# Side-chain choices in a nanobody against a DUF3227 protein

The starting design is a 116-residue nanobody set against a largely helical surface of its target, a DUF3227 domain-containing protein from a Candidatus Bathyarchaeota archaeon. Every structure and binding effect here is computed, not measured.

Target: MLMNENWRSVKEEKMHRLNRLLLKAIHESLDFGEVIIRFIELNSSIRKDEIVYNPGAFAREMEKIFGVSSAIMLEAIVKRLYTNLGIKIENKKRSFQEYIIEAAKSIV

Starting design: EVQLVESGGGQVETGGSLRLSCQASGSTSSIFLMAWFRQRPGKEREFVATILSRTGTTTYGSSVKGRFTISRDNAKSTVYLQMNSLKPEDTAVYYCYAITLFGRSWGQGTQVTVSS

Computed backbone of the complex, before any changes:
């Protein structure tokens, strides 16, 4: 049905835009961001244009590379993303995946 | 901080072999990943090979896979690139690269020239 296709297309476009903003936040937060994203693509099933659909998997790949230091990096990425979206980070304990899910709700 | 010094570049005939070395110094315990990049004439800098410090996992660019091997000697804080079956298309400046707790570091580059 045309309305169902249009709704799906609009939601997909918003998720693609969120993913581009996430990639931008990664590159702004980490001067090695491009290299790390390429490494993750080559060593996992994660594609750079689809991170927002499985942000937990991305966080796990970061942890494999950086160990406990990944937490600080992921936090910096979230802060940059939220700043770029113009939304506030609430002072609550959340995972990287939860922050991305909440960001997706804010742009839809 | 981490400093990277490449060596081993030079001229070699097609089909030949060459081994590049990259010695890291400074805060070498902060290194998460070391890599080789290259810049061919008229081209942008491109990925060649990577080795992960935690696991030793290696990854290669498609144009060099099967011909180049990245390896490390942790006692010397050194990463190597063994380049076999060299082609004129492998002519480039080769750069060592490290991802550290303090950000990224690049070496100065070493010229590799593969003659016909």
């Amino acid at each position: 049905m045309l309305m169902n296709e249009n709704w799906r297309s609009v939601k997909e476009e918003k998720m693609h835009r969120l993913n581009r903003l996430l990639l931008k936040a990664i590159h702004e937060s980490l001067d090695f961001g491009e290299v790390i994203i390429r490494f993750i693509e080559l060593n996992s099933s994660i594609r750079k244009d689809e991170i927002v659909y499985n942000p937990g998997a991305f966080a796990r790949e970061m942890e494999k590379i950086f160990g406990v230091s990944s937490a600080i990096m992921l936090e910096a990425i979230v802060k940059r993303l939220y700043t770029n979206l113009g939304i506030k980070i609430e002072n609550k304990k959340r995972s990287f995946q939860e922050y991305i899910i909440e960001a997706a709700k804010s742009i839809v | 901080e981490v400093q990277l010094v490449e060596s081993g570049g030079g001229q070699v005939e097609t089909g030949g072999s060459l081994r590049l070395s990259c010695q890291a110094s400074g805060s070498t315990s902060s290194i998460f990943l070391m890599a080789w990049f290259r810049q061919r004439p008229g081209k942008e800098r491109e990925f060649v090979a990577t080795i992960l410090s935690r696991t030793g996992t290696t990854t290669y660019g498609s144009s060099v896979k099967g011909r180049f091997t990245i390896s490390r000697d942790n006692a010397k804080s050194t990463v190597y690139l063994q380049m076999n079956s060299l082609k004129p298309e492998d002519t480039a400046v080769y750069y060592c690269y490290a991802i550290t707790l303090f950000g990224r570091s690049w070496g100065q580059g070493t010229q590799v020239t593969v003659s016909s």

Numbering runs sequentially along each chain, without an antibody scheme. Binder Leu33, Thr50 and Leu52 surround target Phe39, while the binder's framework residues Phe37 and Phe47 meet target Val35 and Leu42. In CDR3, the third binding loop, Ile99 touches a hydrophobic cluster and Arg104 hydrogen-bonds to target Asp31. This design is the first lead, and each variant builds on the current lead.

## 1. Position 52

Problem: Is the variant with phenylalanine in place of Leu52 better, worse or the same at binding?

Solution: Far worse, by prediction. In CDR2, leucine rests against target Phe39 and Ile65. With phenylalanine no reliable pose emerges, suggesting that the ring is too bulky.

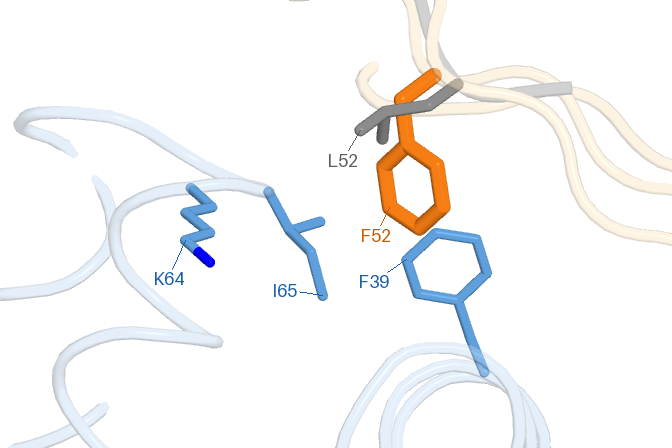
Phenylalanine (orange) in place of Leu52 (gray), with target Phe39, Lys64 and Ile65 (blue). Dashes in these pictures mark polar contacts in a single prediction; the text goes by what most predictions agree on, which may be fewer bonds.

## 2. Position 50

Problem: Does tyrosine in place of Thr50 compromise recognition of the target?

Solution: No, predicted recognition improves. This CDR2 threonine touches only target Phe39. Tyrosine keeps that contact, reaches target Leu42 and hydrogen-bonds to target Asn43, so its ring and hydroxyl appear to suit this partly polar patch. The variant becomes the current lead.

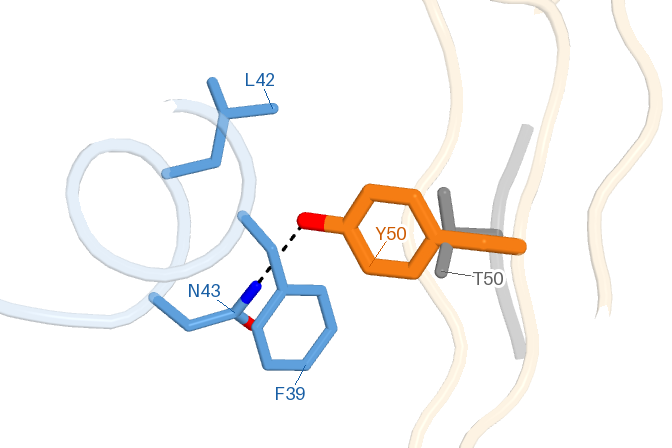
Tyrosine in place of Thr50, with target Phe39, Leu42 and Asn43.

## 3. Position 50

Problem: Is the variant with lysine in place of Tyr50 worse at binding than the current lead?

Solution: Yes, it is predicted to be far worse. The binder has no dependable placement, perhaps because a flexible, charged chain cannot replace a ring against target Phe39 and Leu42.

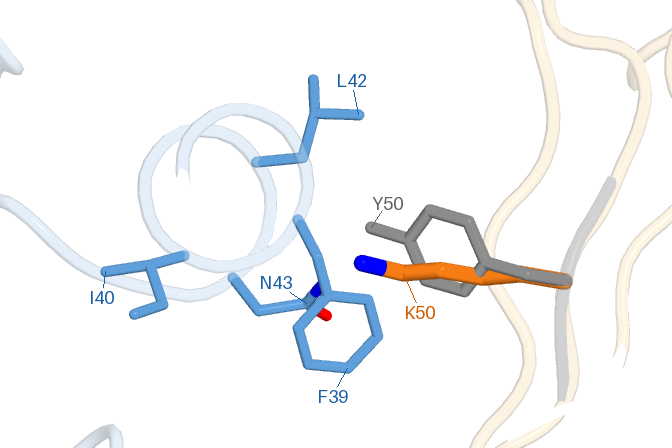
Lysine in place of Tyr50, overlaid on the earlier pose, with target Phe39, Leu42 and Asn43.

## 4. Position 52

Problem: How would you describe the impact of proline in place of Leu52?

Solution: Strongly negative, by prediction. Leucine's fit against target Phe39 and Ile65 gives way to an uncertain pose. Proline has less reach and restricts the backbone, which may distort CDR2.

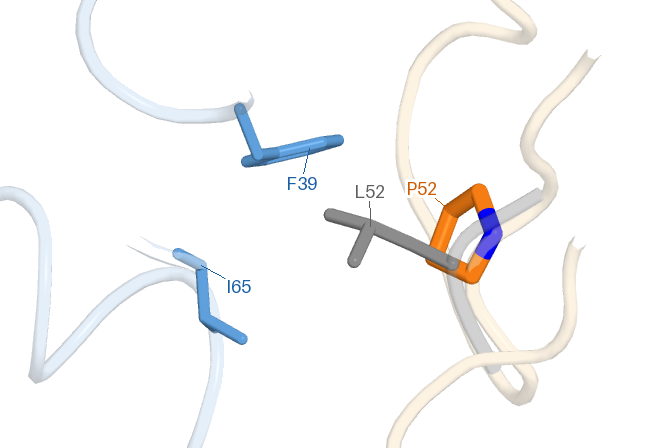
Proline in place of Leu52, overlaid on the earlier pose, with target Phe39 and Ile65.

## 5. Position 99

Problem: What does tyrosine in place of Ile99 do to recognition?

Solution: Predicted recognition suffers greatly. Isoleucine nestles among target Phe32, Val35 and Phe66, whereas the variant finds no convincing pose. A large ring with a polar tip probably fits this hydrophobic cluster poorly.

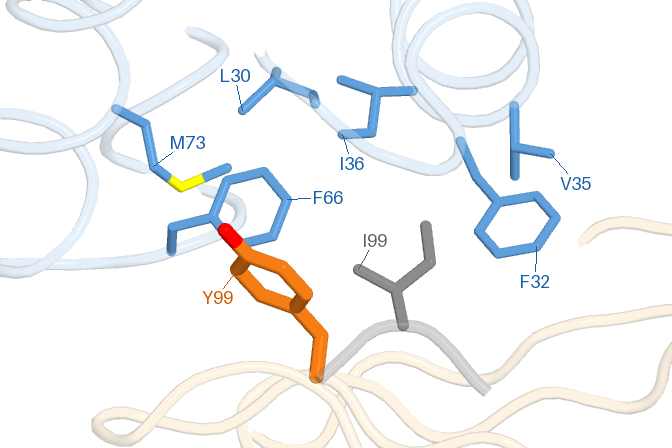
Tyrosine in place of Ile99, with target Phe32, Val35 and Phe66.

## 6. Position 97

Problem: How should leucine in place of Tyr97 rank against the current lead?

Solution: Far below it in predicted binding. Either CDR3 side chain touches target Val35, and binder Arg104 even gains contact with target Phe32. The contacts do not explain the drop.

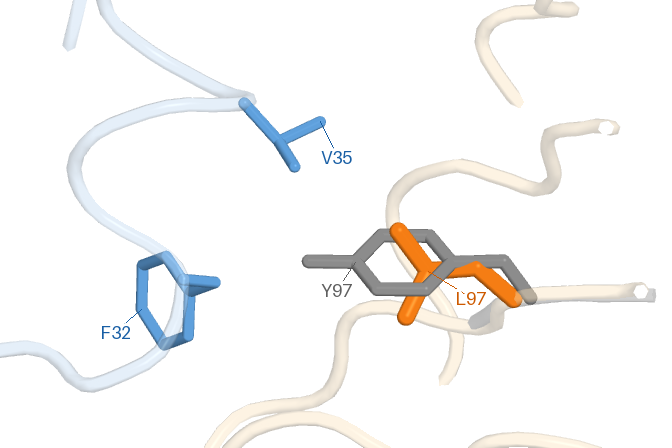
Leucine in place of Tyr97, with target Phe32 and Val35.

## 7. Position 99

Problem: Is binding better, worse or the same with methionine in place of Ile99?

Solution: Far worse, as modelled. Methionine is also hydrophobic, yet yields no reliable pose. Target Phe32, Val35 and Phe66 seem to prefer isoleucine's compact, branched shape.

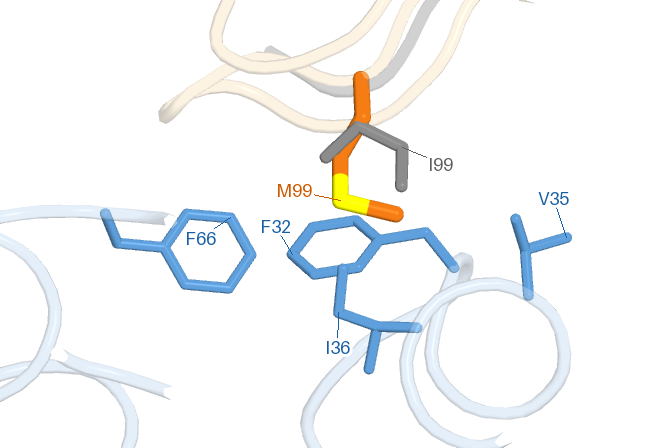
Methionine in place of Ile99, overlaid on the earlier pose, with target Phe32, Val35 and Phe66.

## 8. Position 54

Problem: Does phenylalanine in place of Arg54 compromise recognition?

Solution: Yes, predicted recognition is severely compromised. This CDR2 arginine hydrogen-bonds to the backbone of target Lys64 and lies against target Gly67. Phenylalanine's side chain cannot donate that bond, which may be why the pose becomes uncertain.

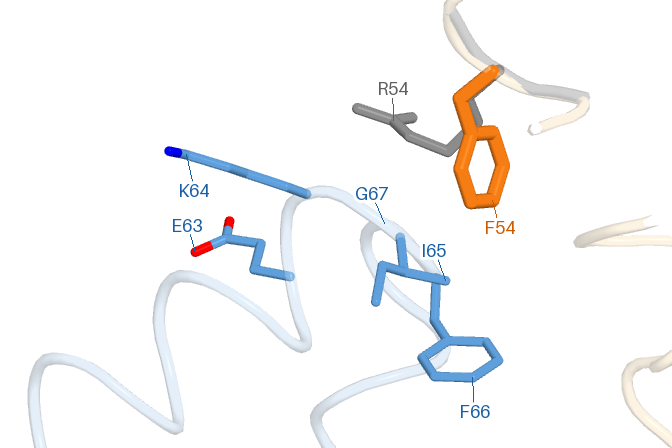
Phenylalanine in place of Arg54, overlaid on the earlier pose, with target Lys64 and Gly67.

## 9. Position 52

Problem: With binder Tyr50 now present, is phenylalanine in place of Leu52 worse than the current lead?

Solution: Yes, predicted binding is far worse. Leucine's contacts with target Phe39 and Ile65 again give way to an unsettled pose, suggesting that the ring fits poorly in either background.

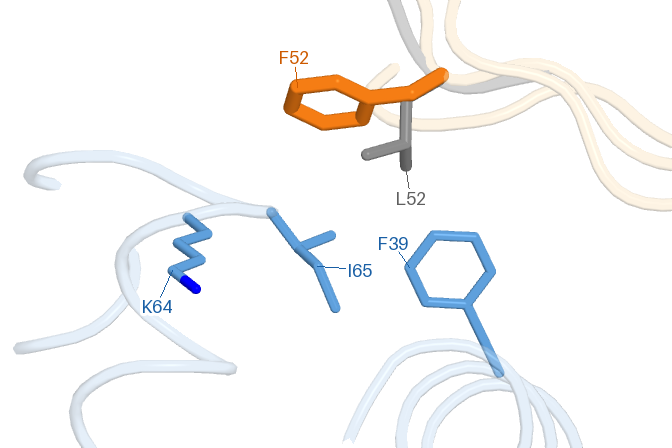
Phenylalanine in place of Leu52, overlaid on the earlier pose, with target Phe39, Lys64 and Ile65.

## 10. Position 101

Problem: How would you describe the impact of threonine in place of Leu101?

Solution: Negligible, by prediction. This CDR3 leucine only grazes target Ser69, and threonine makes no lasting contact, so there is apparently little to lose. The current lead keeps leucine.

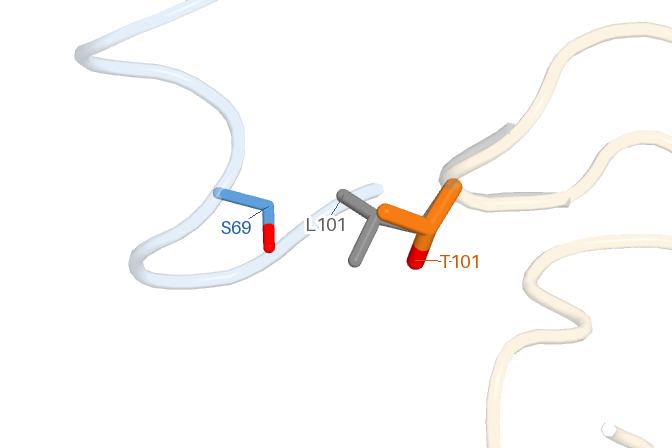
Threonine in place of Leu101, with target Ser69.

## 11. Position 103

Problem: What does lysine in place of Gly103 do to recognition?

Solution: Predicted recognition improves greatly. This CDR3 glycine merely brushes target Asp31 and Phe32, whereas lysine forms a salt bridge with that aspartate, the likely source of the gain.

Other contacts shift too. Binder Phe37 and Phe47 now reach target Phe39, and binder Leu101 meets target Met73. Binder Leu52 leaves target Phe39, binder Ile99 leaves target Val35, and binder Arg104 loses its backbone hydrogen bond to target Asp31. This variant, carrying Tyr50 and Lys103, becomes the current lead.

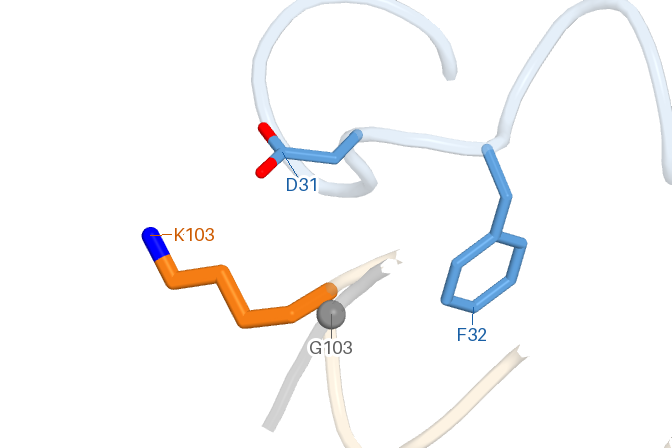
Lysine in place of Gly103, with target Asp31 and Phe32.

## 12. Position 59

Problem: How should phenylalanine in place of Thr59 rank against the current lead?

Solution: Below it in predicted binding. This CDR2 threonine touches target Leu42 and hydrogen-bonds to target Asn43. Phenylalanine only leans on the asparagine, suggesting that a small polar side chain serves better.

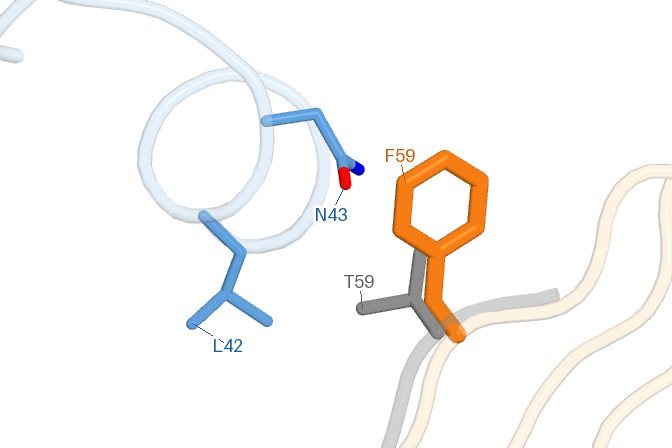
Phenylalanine in place of Thr59, with target Leu42 and Asn43.

## 13. Position 103

Problem: Is binding better, worse or the same with tyrosine in place of Lys103?

Solution: Far worse, as computed. The salt bridge disappears, and tyrosine scarcely reaches target Asp31 and Phe32. Positive charge, more than bulk, appears to be what counts here.

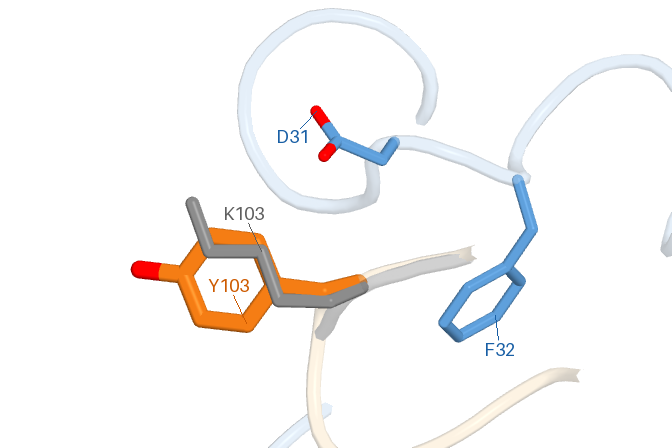
Tyrosine in place of Lys103, with target Asp31 and Phe32.

## 14. Position 102

Problem: Does alanine in place of Phe102 compromise recognition?

Solution: Yes, predicted recognition falls sharply. This CDR3 phenylalanine sits among target Leu30, Ile72, Met73 and Ala76, and its backbone hydrogen-bonds to that of target Asp31. Alanine only skims target Asp31 and Phe32, probably leaving a hydrophobic pocket empty. Contacts rearrange elsewhere, with binder Phe37 and Phe47 both leaving target Phe39.

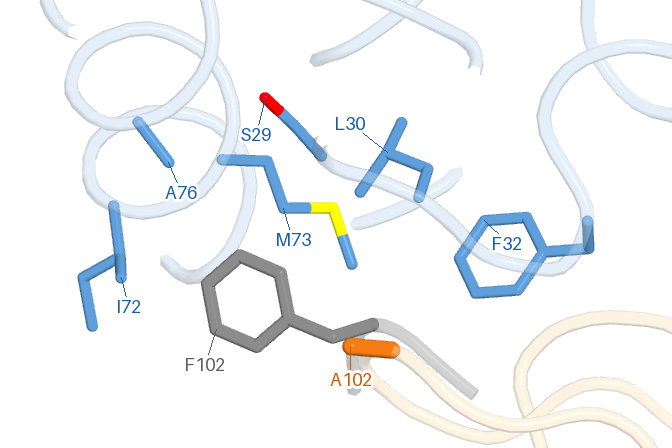
Alanine in place of Phe102, with target Leu30, Ile72, Met73 and Ala76.

## 15. Position 33

Problem: Is the variant with tyrosine in place of Leu33 worse at binding than the current lead?

Solution: Yes, it is predicted to be far worse. This CDR1 leucine is one of several side chains around target Phe39. Tyrosine yields no trustworthy pose, possibly because it overcrowds that group.

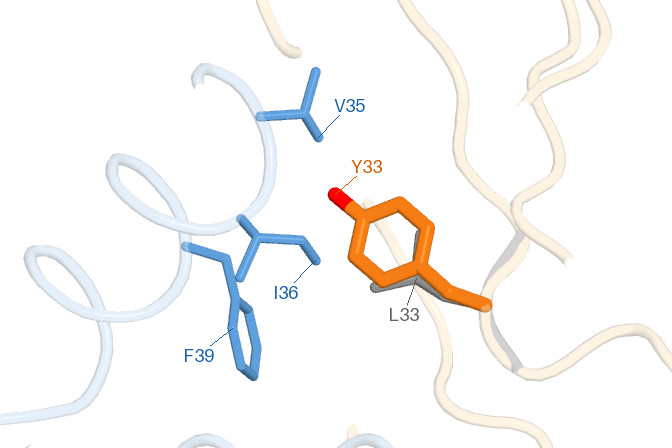
Tyrosine in place of Leu33, with target Val35, Ile36 and Phe39.

## 16. Position 32

Problem: How would you describe the impact of tyrosine in place of binder Phe32?

Solution: Negligible, as modelled. Either CDR1 ring lies against target Phe66 and Ser69. Tyrosine adds a hydrogen bond to the serine, perhaps only repaying the cost of taking its hydroxyl from water. The current lead keeps phenylalanine.

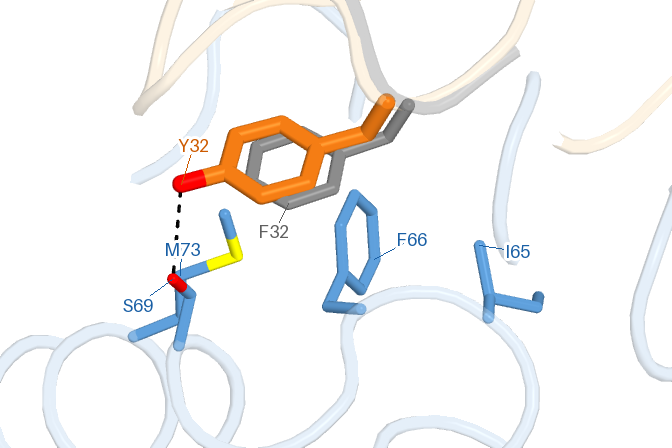
Tyrosine in place of binder Phe32, with target Phe66 and Ser69.

## 17. Position 102

Problem: What does tyrosine in place of Phe102 do to recognition?

Solution: Predicted recognition suffers greatly. Tyrosine keeps most contacts but loses target Ala76, while binder Arg104 regains its backbone bond to target Asp31. These modest shifts hardly explain the drop, though a hydroxyl may be unwelcome in so hydrophobic a pocket.

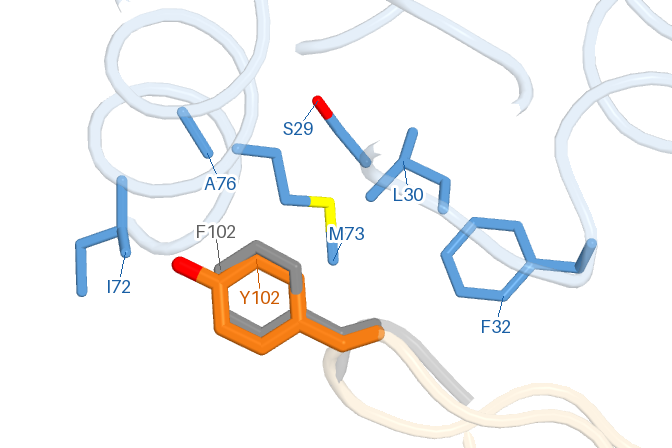
Tyrosine in place of Phe102, with target Leu30, Ile72, Met73 and Ala76.

## 18. Position 101

Problem: How should tyrosine in place of Leu101 rank against the current lead?

Solution: Far below it in predicted binding. Tyrosine trades contact with target Met73 for a hydrogen bond to target Ser69. Despite some new contacts elsewhere, binder Phe37 and Phe47 leave target Phe39, and binder Tyr50 loses its bond to target Asn43. The larger ring may nudge the whole binder.

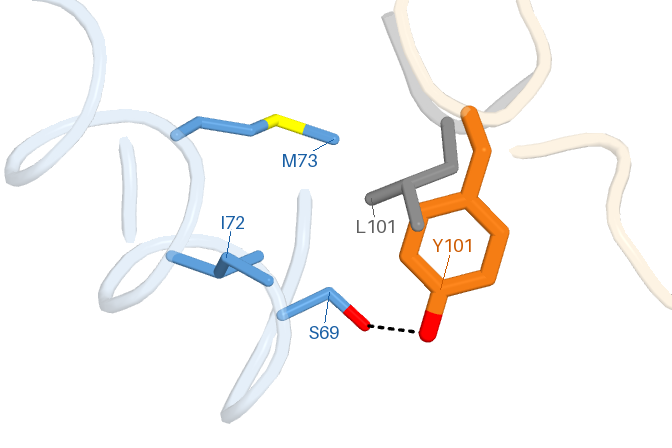
Tyrosine in place of Leu101, with target Ser69, Ile72 and Met73.

## 19. Position 50

Problem: Is binding better, worse or the same with leucine in place of Tyr50?

Solution: Far worse, by prediction. Leucine still touches target Phe39 but cannot hydrogen-bond to target Asn43. Binder Leu33, Phe37 and Phe47 lose contact with target Phe39 as binder Leu52 and Thr59 gain it, suggesting that tyrosine also organizes its neighbors.

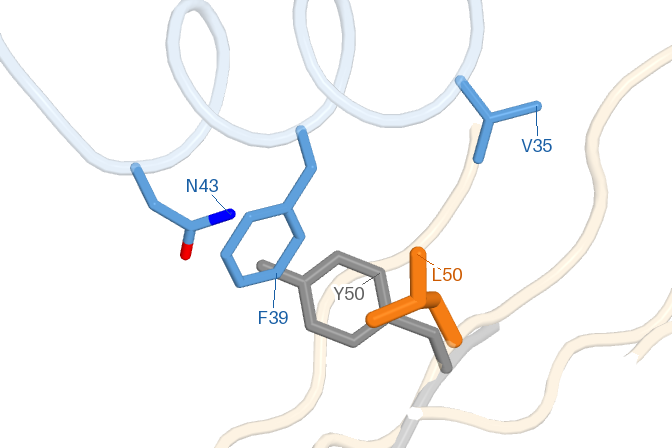
Leucine in place of Tyr50, with target Val35, Phe39 and Asn43.

## What this target wants from a binder

The best design overall has tyrosine in place of Thr50 and lysine in place of Gly103. It is predicted to bind far better than the start, with a confidently modelled interface.

Final design: EVQLVESGGGQVETGGSLRLSCQASGSTSSIFLMAWFRQRPGKEREFVAYILSRTGTTTYGSSVKGRFTISRDNAKSTVYLQMNSLKPEDTAVYYCYAITLFKRSWGQGTQVTVSS

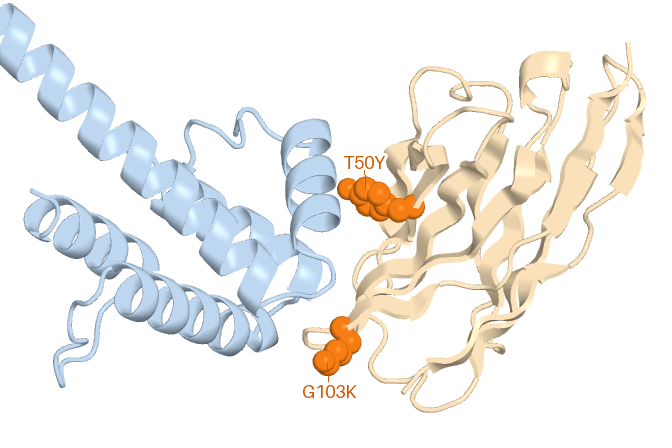
The final complex, with the target pale blue, the binder pale orange, and binder Tyr50 and Lys103 as orange spheres.

The predictions favor a closely fitted hydrophobic core. Binder Phe102 supplies a nonpolar ring among target Leu30, Ile72, Met73 and Ala76. Binder Leu33, Leu52 and Ile99 supply branched aliphatic side chains against target Phe39, Ile65 and Phe66, respectively, and binder Tyr97 is preferred to leucine beside target Val35.

They also favor specific polar partners: a positive charge at binder position 103 for target Asp31, tyrosine at 50 and threonine at 59 for target Asn43, and arginine at 54 for the backbone of target Lys64.

Binder position 32 accepts either ring tried, and 101 tolerates threonine, at least before Lys103 is present. The predictions argue against introducing aromatic rings at 33, 52, 54, 59, 99, 101 or 103, against proline at 52 or methionine at 99, and against shrinking Phe102 or giving it a hydroxyl.